# Side-chain swaps at the interface of a nanobody and a nucleotidyltransferase domain

The target is a polymerase beta nucleotidyltransferase domain-containing protein from unclassified Ignavibacteria.

Target sequence: MDKRKISLIKDTVSGVLDRSKVELNRIVLFGSYAKNEQKEDSDIDLIIVSKNFRNDTYFKRIDKVLNLNSTLVKTLKKPFDVLLYSDIEWNDSATMMIREAKKNGKTLYCN

Starting nanobody binder, numbered sequentially along the chain: QVQLVESGGGLVQAGGSLRLSCAASGFTSNNIVMAWFRRAPGKEREFVAAIRWSRGNTFYTDSVKGRFTISRDHAKNTVSLQMNSLRPEDTAVYYCATHDLLEGKTYWGQGTRVTVSA

Backbone model:
Amino acid sequence: MDKRKISLIKDTVSGVLDRSKVELNRIVLFGSYAKNEQKEDSDIDLIIVSKNFRNDTYFKRIDKVLNLNSTLVKTLKKPFDVLLYSDIEWNDSATMMIREAKKNGKTLYCN
Amino acid sequence: QVQLVESGGGLVQAGGSLRLSCAASGFTSNNIVMAWFRRAPGKEREFVAAIRWSRGNTFYTDSVKGRFTISRDHAKNTVSLQMNSLRPEDTAVYYCATHDLLEGKTYWGQGTRVTVSA
Repeated sequence: MDKRKISLIKDTVSGVLDRSKVELNRIVLFGSYAKNEQKEDSDIDLIIVSKNFRNDTYFKRIDKVLNLNSTLVKTLKKPFDVLLYSDIEWNDSATMMIREAKKNGKTLYCN
Repeated sequence: QVQLVESGGGLVQAGGSLRLSCAASGFTSNNIVMAWFRRAPGKEREFVAAIRWSRGNTFYTDSVKGRFTISRDHAKNTVSLQMNSLRPEDTAVYYCATHDLLEGKTYWGQGTRVTVSA
């Protein structure tokens, strides 16, 4: 994935989260794009980490950033699969997806 | 048009099990989250469990972890909630919901009643 696409992803995520008053703590690329194994129709797989997702159910997190997925798809003209985790979940490696992303993922942004 | 039809509700004794099913139709993409919510009498609707349709990731509210299992069947276009070790506080109307991540819309079923007797 080239530097222009990475910058566009970062700007898009930052813009949506800022408008939603959700602090952006980390963006991690994982899956086929992070391993350079993507096919033409592969999803761009992202983990978005925010302290504001603490104590939220998953549907509450979706509601907080309602337009994130659609904005990414429209901006990048690519399909996205976006997972939403708290900083606690990320730091504790709470799920298989987080463990996979820590092993083979690429951090695009961290504050 | 997205339509959701729940089934499998009923009366069960505490400690028992029920399996809820939700038949879904009318999706325009696979970029959706399917979920179960419940509403107990006099309370607001609360999240129970969700699954990413494409990837299969699952999410649960803390009070049901280890007792409830959400699953999906792509061939039948269904999502299921297996509810084990049921408690009287699980008594509620259970709603199937689907959130389309591209459109940003949530669709709701009509609900199925679950009653857990002491």

All structures and binding outcomes here are predicted from computer models, not measured.

## The CDR loops around target Y58, F59 and I62

The first mutant combines N31T, V33I and L101R. Binder N31 hydrogen-bonds to target N69 and the F80 backbone, binder V33 rests on target F59, and binder L101 lies against target I62 and N69. With these swaps, predicted binding weakens sharply, and the starting design remains the running best. The mutant has no reliable modeled placement. A charge beside hydrophobic target I62 may be costly, but the swaps are not tested separately.

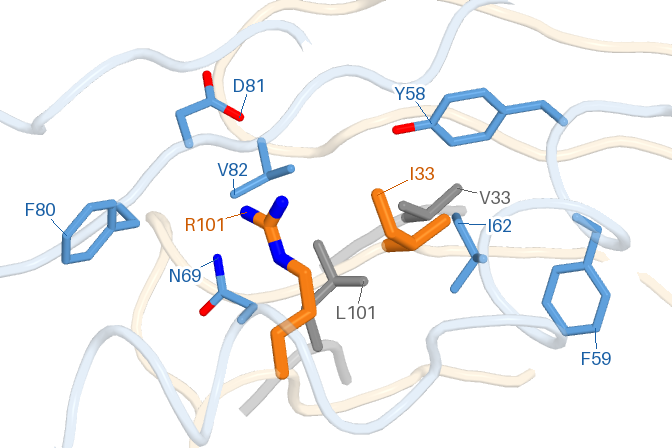
Binder swaps L101R and V33I near target F59, I62 and N69, with old side chains in gray, new ones in orange and target residues in blue. Throughout, dashed lines are the polar contacts of just the one model drawn; the text follows the consensus of the predictions, so the two can differ.

The next mutant pairs R52H with L101F. Binder R52 forms a salt bridge with target D81, hydrogen-bonds to target Y58 and the V82 backbone, and touches target L83; binder L101 meets target I62 and N69. The pair greatly stabilizes the modeled complex, and this mutant becomes the running best. H52 hydrogen-bonds to target Y58 and D81 and packs against Y58 and L83, while F101 keeps the leucine's partners. Binder R55 loses its salt bridge to target D81 but gains packing on target D45. Histidine may combine polar bonds with a snugger fit, and phenylalanine may cover more hydrophobic surface; either could account for the gain.

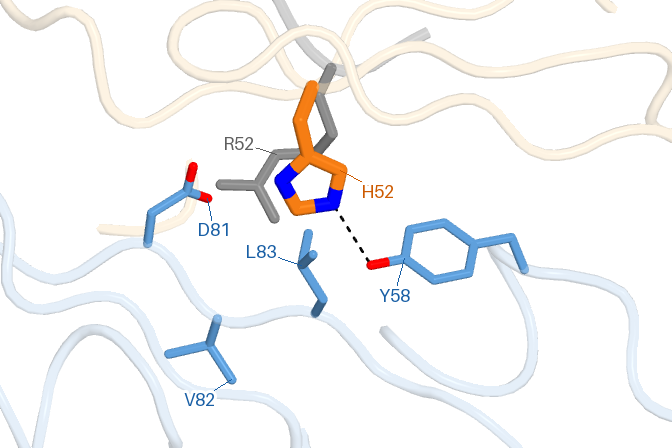
Binder swap R52H beside target Y58, D81, V82 and L83.

V33A, A50R and F59Y come next. Binder V33 contacts target F59, binder A50 only grazes target Y58 and F59, and the binder's own F59 lies against target Y58 and Y85. With these swaps, the binder's predicted hold loosens greatly, and they are dropped. No dependable pose emerges. Arginine may crowd the target's aromatic rings, though the other swaps could also disturb packing.

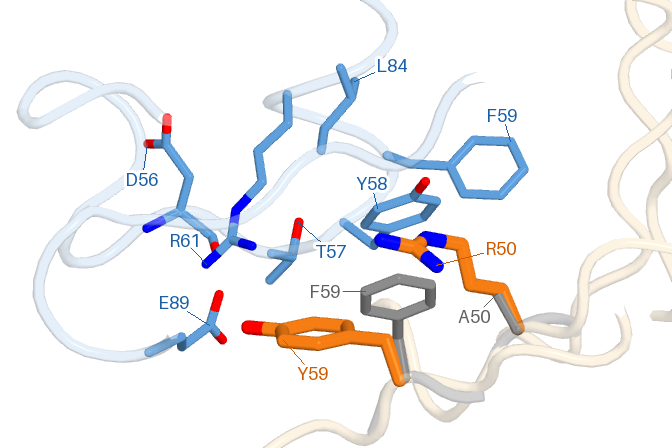
Binder swaps F59Y and A50R, laid onto the earlier design's pose, near target T57, Y58 and F59.

## CDR3 near target L66, and the CDR2 tip

G104I changes a binder glycine that scarcely reaches target L66. With this swap, predicted binding improves, and I104 joins the running best. The isoleucine packs against target L66, N67 and S70, probably covering helical surface that glycine leaves exposed.

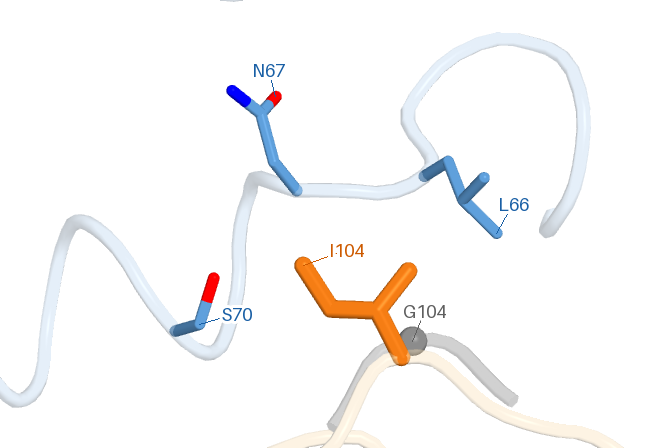
Binder swap G104I beside target L66, N67 and S70.

Another mutant carries R55G, F101W and I104L. Binder R55 lies against target F30, D45 and D81, with a salt bridge to D45. Binder F101 contacts target I62 and N69, and binder I104 covers target L66, N67 and S70. The predicted outcome is a less stable complex, so the running best stands. G55 makes only a backbone hydrogen bond to target D81, W101 keeps the same partners, and L104 misses target S70. Binder V33 and F59 gain contacts with target I62 and L83, respectively. Losing the arginine's charge and packing is one plausible cost.

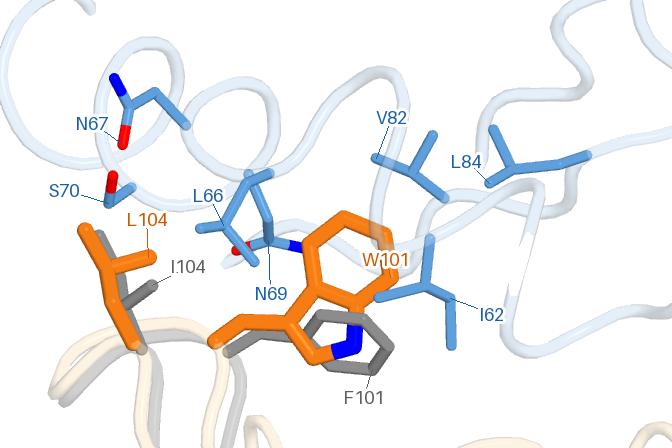
Binder swaps F101W and I104L near target I62, L66, N67, N69 and S70.

## The aromatic patch and neighboring aspartates

F59M replaces the binder ring that rests on target Y58 and Y85. With this swap alone, the modeled hold loosens greatly, and phenylalanine stays. The mutant cannot be placed with confidence. Methionine is also hydrophobic, so the site appears to need the shape or rigidity of a flat ring.

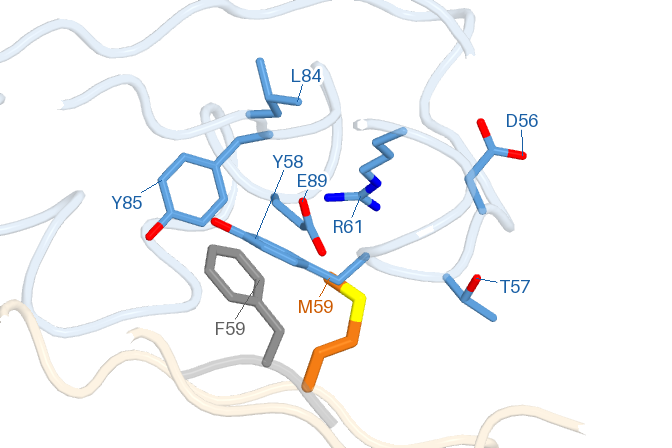
Binder swap F59M near target Y58, L84 and Y85.

V33L, H52V and F59K are tried together. Binder V33 touches target F59, binder H52 hydrogen-bonds to target Y58 and D81, and binder F59 meets target Y58 and Y85. With these swaps, predicted binding weakens sharply, and none is kept. The new contacts are uncertain, but valine cannot make histidine's side-chain hydrogen bonds and lysine puts a charge in place of a ring, so both may contribute.

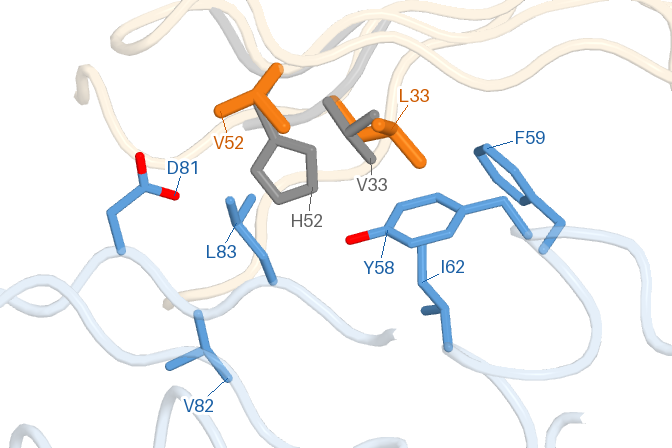
Binder swaps H52V and V33L, overlaid on the earlier design's pose, near target Y58, F59 and D81.

H52F and F101W enlarge two binder rings: H52, between target Y58, D81 and L83, and F101, on target I62 and N69. The pair strongly destabilizes the modeled complex and is discarded. No trustworthy pose remains. Because W101 still docks in an earlier mutant, suspicion falls on losing histidine's polar nitrogens, although H52F is not isolated.

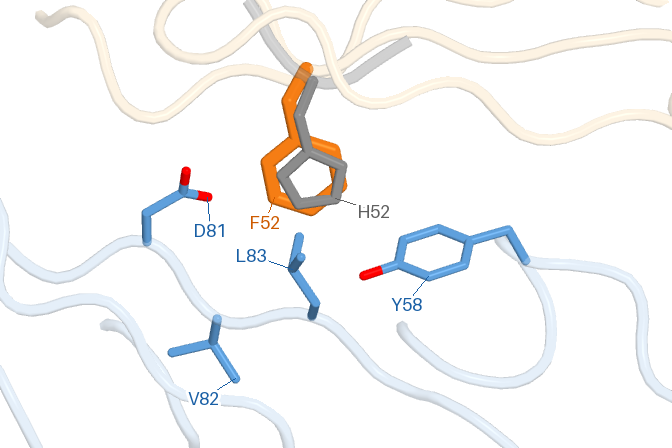
Binder swap H52F beside target Y58, D81, V82 and L83.

V33Y and R55N alter the binder valine on target F59 and the arginine paired with target D45. With both, the predicted hold becomes far looser, leaving the running best unchanged. The model finds no convincing arrangement. Tyrosine may be too bulky here, and neutral asparagine cannot preserve the salt bridge.

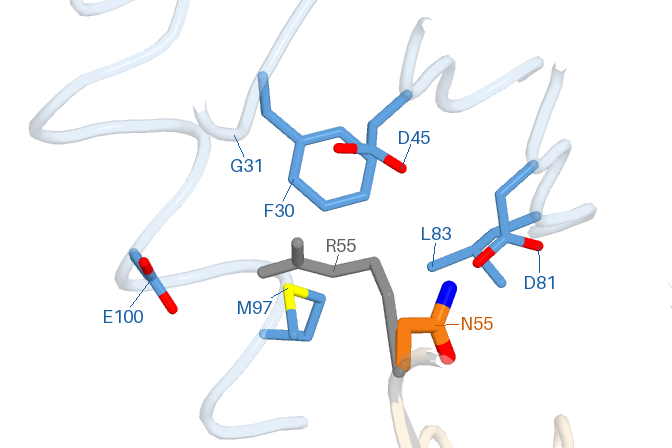
Binder swap R55N, laid onto the earlier design's pose, near target F30, D45 and D81.

In the A35Y and H99W mutant, both original binder residues touch target F59, and H99 also meets target I62. With these swaps, computed binding weakens greatly, and neither is retained. The pose is unresolved; larger rings may overfill the space around target F59.

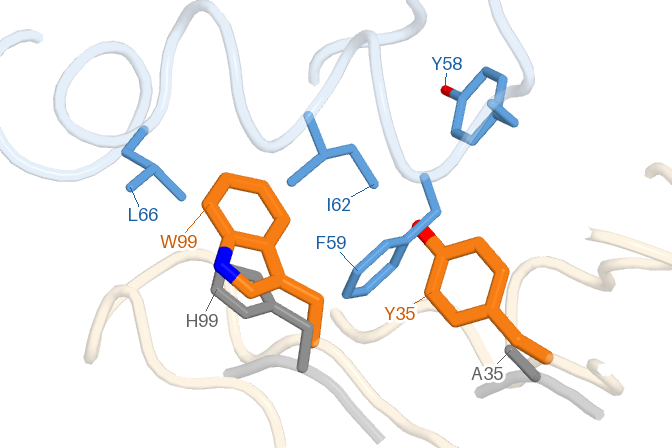
Binder swaps H99W and A35Y near target Y58, F59, I62 and L66.

## Contacts at target D45 and V73

R55K changes the binder arginine that packs against target F30, D45 and D81 and pairs its charge with D45. The swap leaves the predicted stability of the complex about unchanged, and the running best keeps R55. Lysine preserves the salt bridge without the packing, suggesting that charge matters more here than arginine's shape.

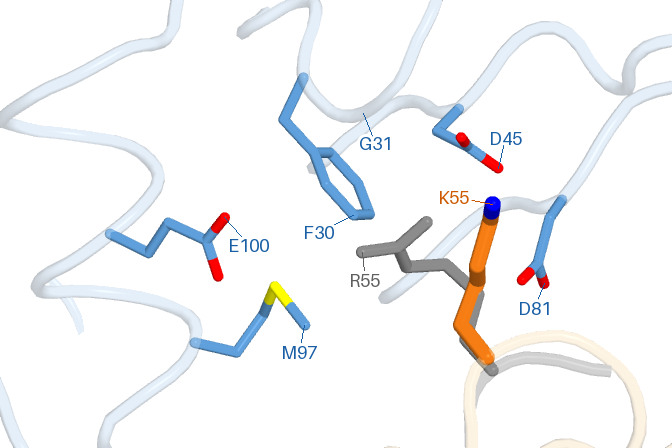
Binder swap R55K near target F30, D45 and D81.

L102I alters the binder leucine resting on target V73. With this swap, the modeled hold is essentially unchanged, and L102 stays. Isoleucine reaches the same valine, so this hydrophobic contact seems to tolerate either branching pattern.

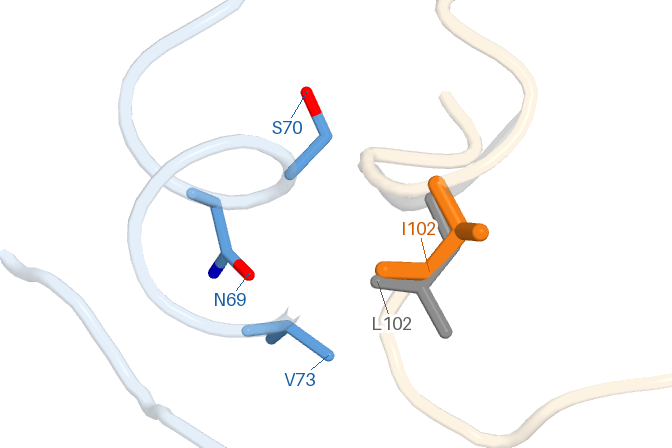
Binder swap L102I beside target N69, S70 and V73.

## The target strand around L83 and the helix around L66

The next mutant combines N31L, N57W and F59A. Binder N31 hydrogen-bonds to target N69, binder N57 touches target L83 and M97, and binder F59 lies on target Y58 and Y85. With these swaps, predicted binding weakens sharply, and the mutant is set aside. It has no reliable pose. Removing the ring could suffice, given the F59M result, though the other swaps may add to the loss.

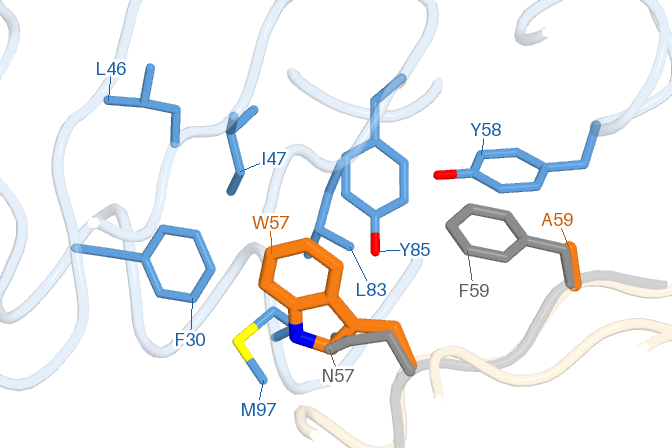
Binder swaps N57W and F59A, overlaid on the earlier design's pose, near target Y58, L83, Y85 and M97.

N31S, W53R and N57S change the same binder asparagines, at target N69 and at target L83 and M97, along with binder W53, which has no steady target partner. The combination stabilizes the modeled complex and becomes the running best. S31 only brushes target N69 and F80, R53 makes no lasting contact, and S57 retains target L83. Binder S54 gains packing on target D81 as binder R55 loses it, and binder I104 no longer packs against target S70. These contacts do not readily explain the gain, and no single swap can be credited.

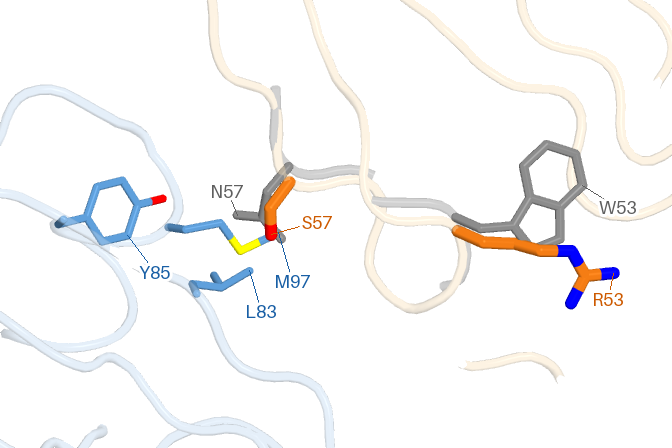
Binder swaps N57S and W53R, shown with target L83, Y85 and M97.

I104F replaces the binder isoleucine that now rests on target L66 and N67. With this swap, the predicted hold loosens greatly, so I104 remains. The model cannot settle on a placement. Since isoleucine improves on glycine, this surface probably accommodates a moderate aliphatic group better than a broad, rigid ring.

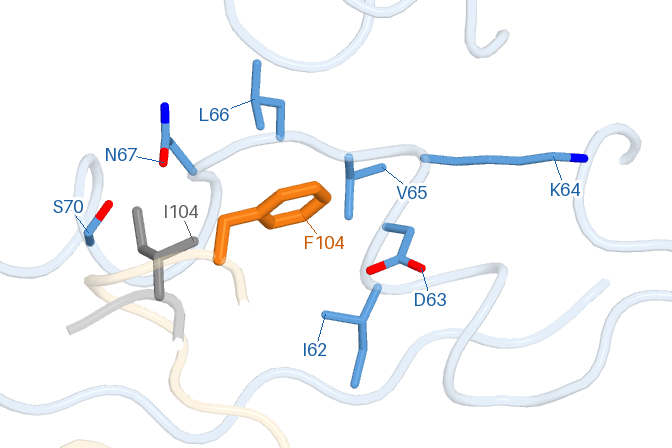
Binder swap I104F near target I62, L66, N67 and S70.

S31T, S54G and F59L follow. Binder S31 skims target N69 and F80, binder S54 hydrogen-bonds to target D43 and touches D81, and binder F59 contacts target Y58, L83 and Y85. With these swaps, expected binding weakens greatly, and none carries forward. No credible pose results. Loss of the aromatic ring is again a likely cause, and glycine also removes the serine hydroxyl near the target's aspartates.

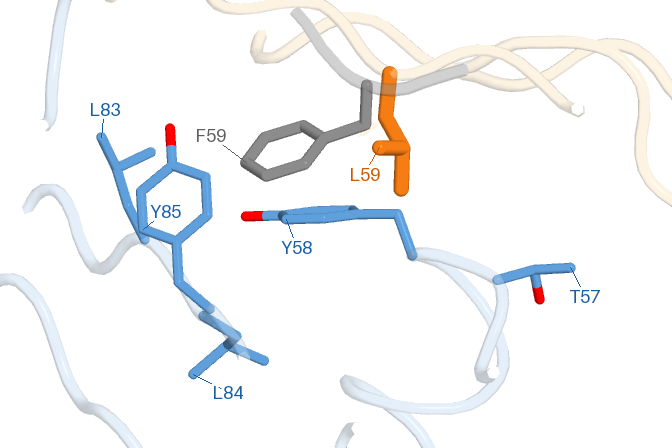
Binder swap F59L near target Y58, L83 and Y85.

H52R, S57N and F101L restore starting residues. Binder H52 bonds to target Y58 and D81 and packs against Y58 and L83, binder S57 touches target L83, and binder F101 meets target I62 and N69. The predicted outcome is a far less stable complex, and the running best stands. R52 regains its salt bridge to target D81 and hydrogen-bonds to target Y58 and the V82 backbone, but lacks histidine's packing. N57 and L101 keep their predecessors' partners, while binder S54 moves its hydrogen bond from target D43 to D81 and loses its packing there. Together with the earlier R52H and L101F result, this suggests that ring packing at one or both positions outweighs a salt bridge.

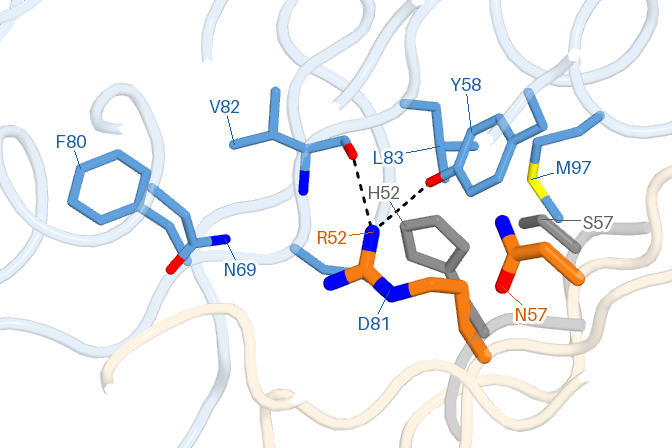
Binder swaps H52R and S57N near target Y58, D81, V82, L83 and M97.

## The interface as a whole

The overall best design carries N31S, R52H, W53R, N57S, L101F and G104I. It is predicted to bind far better than the start, and its interface is modeled with confidence.

Final sequence: QVQLVESGGGLVQAGGSLRLSCAASGFTSNSIVMAWFRRAPGKEREFVAAIHRSRGSTFYTDSVKGRFTISRDHAKNTVSLQMNSLRPEDTAVYYCATHDFLEIKTYWGQGTRVTVSA

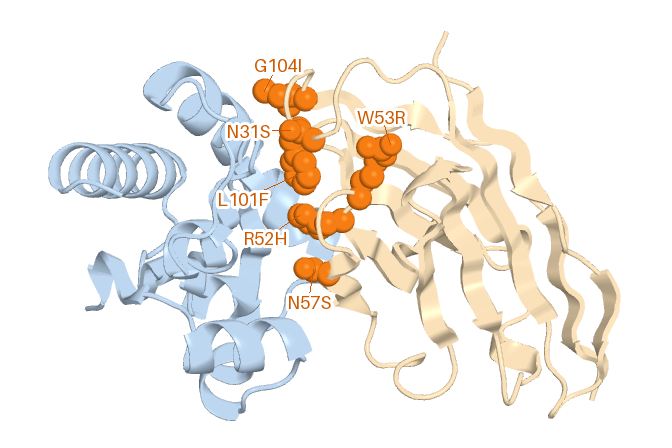
The whole final complex, with the target in pale blue, the binder in pale orange and side chains that differ from the start as orange spheres.

The predictions favor a binder that fits closely around target Y58 and F59. Binder V33, A35, F37, F47 and H99 surround target F59, while phenylalanine at binder position 59 covers target Y58, L83 and Y85. Toward the target's aspartates, the favored binder offers a compact hydrogen-bonding histidine at 52, serine at 54, and arginine or lysine at 55 to pair with target D45. Along the helical surface, it offers phenylalanine at 101, leucine or isoleucine at 102, and isoleucine at 104. Binder H52 and F101 are supported only jointly, as are S31, R53 and S57.

The predictions argue most directly against methionine at binder position 59 and phenylalanine at 104. On the less specific evidence of combined swaps, they also disfavor the other tested replacements of binder F59, nonpolar residues at 52, loss of charge at 55, a charge at 101, and resizing the side chains that surround target F59.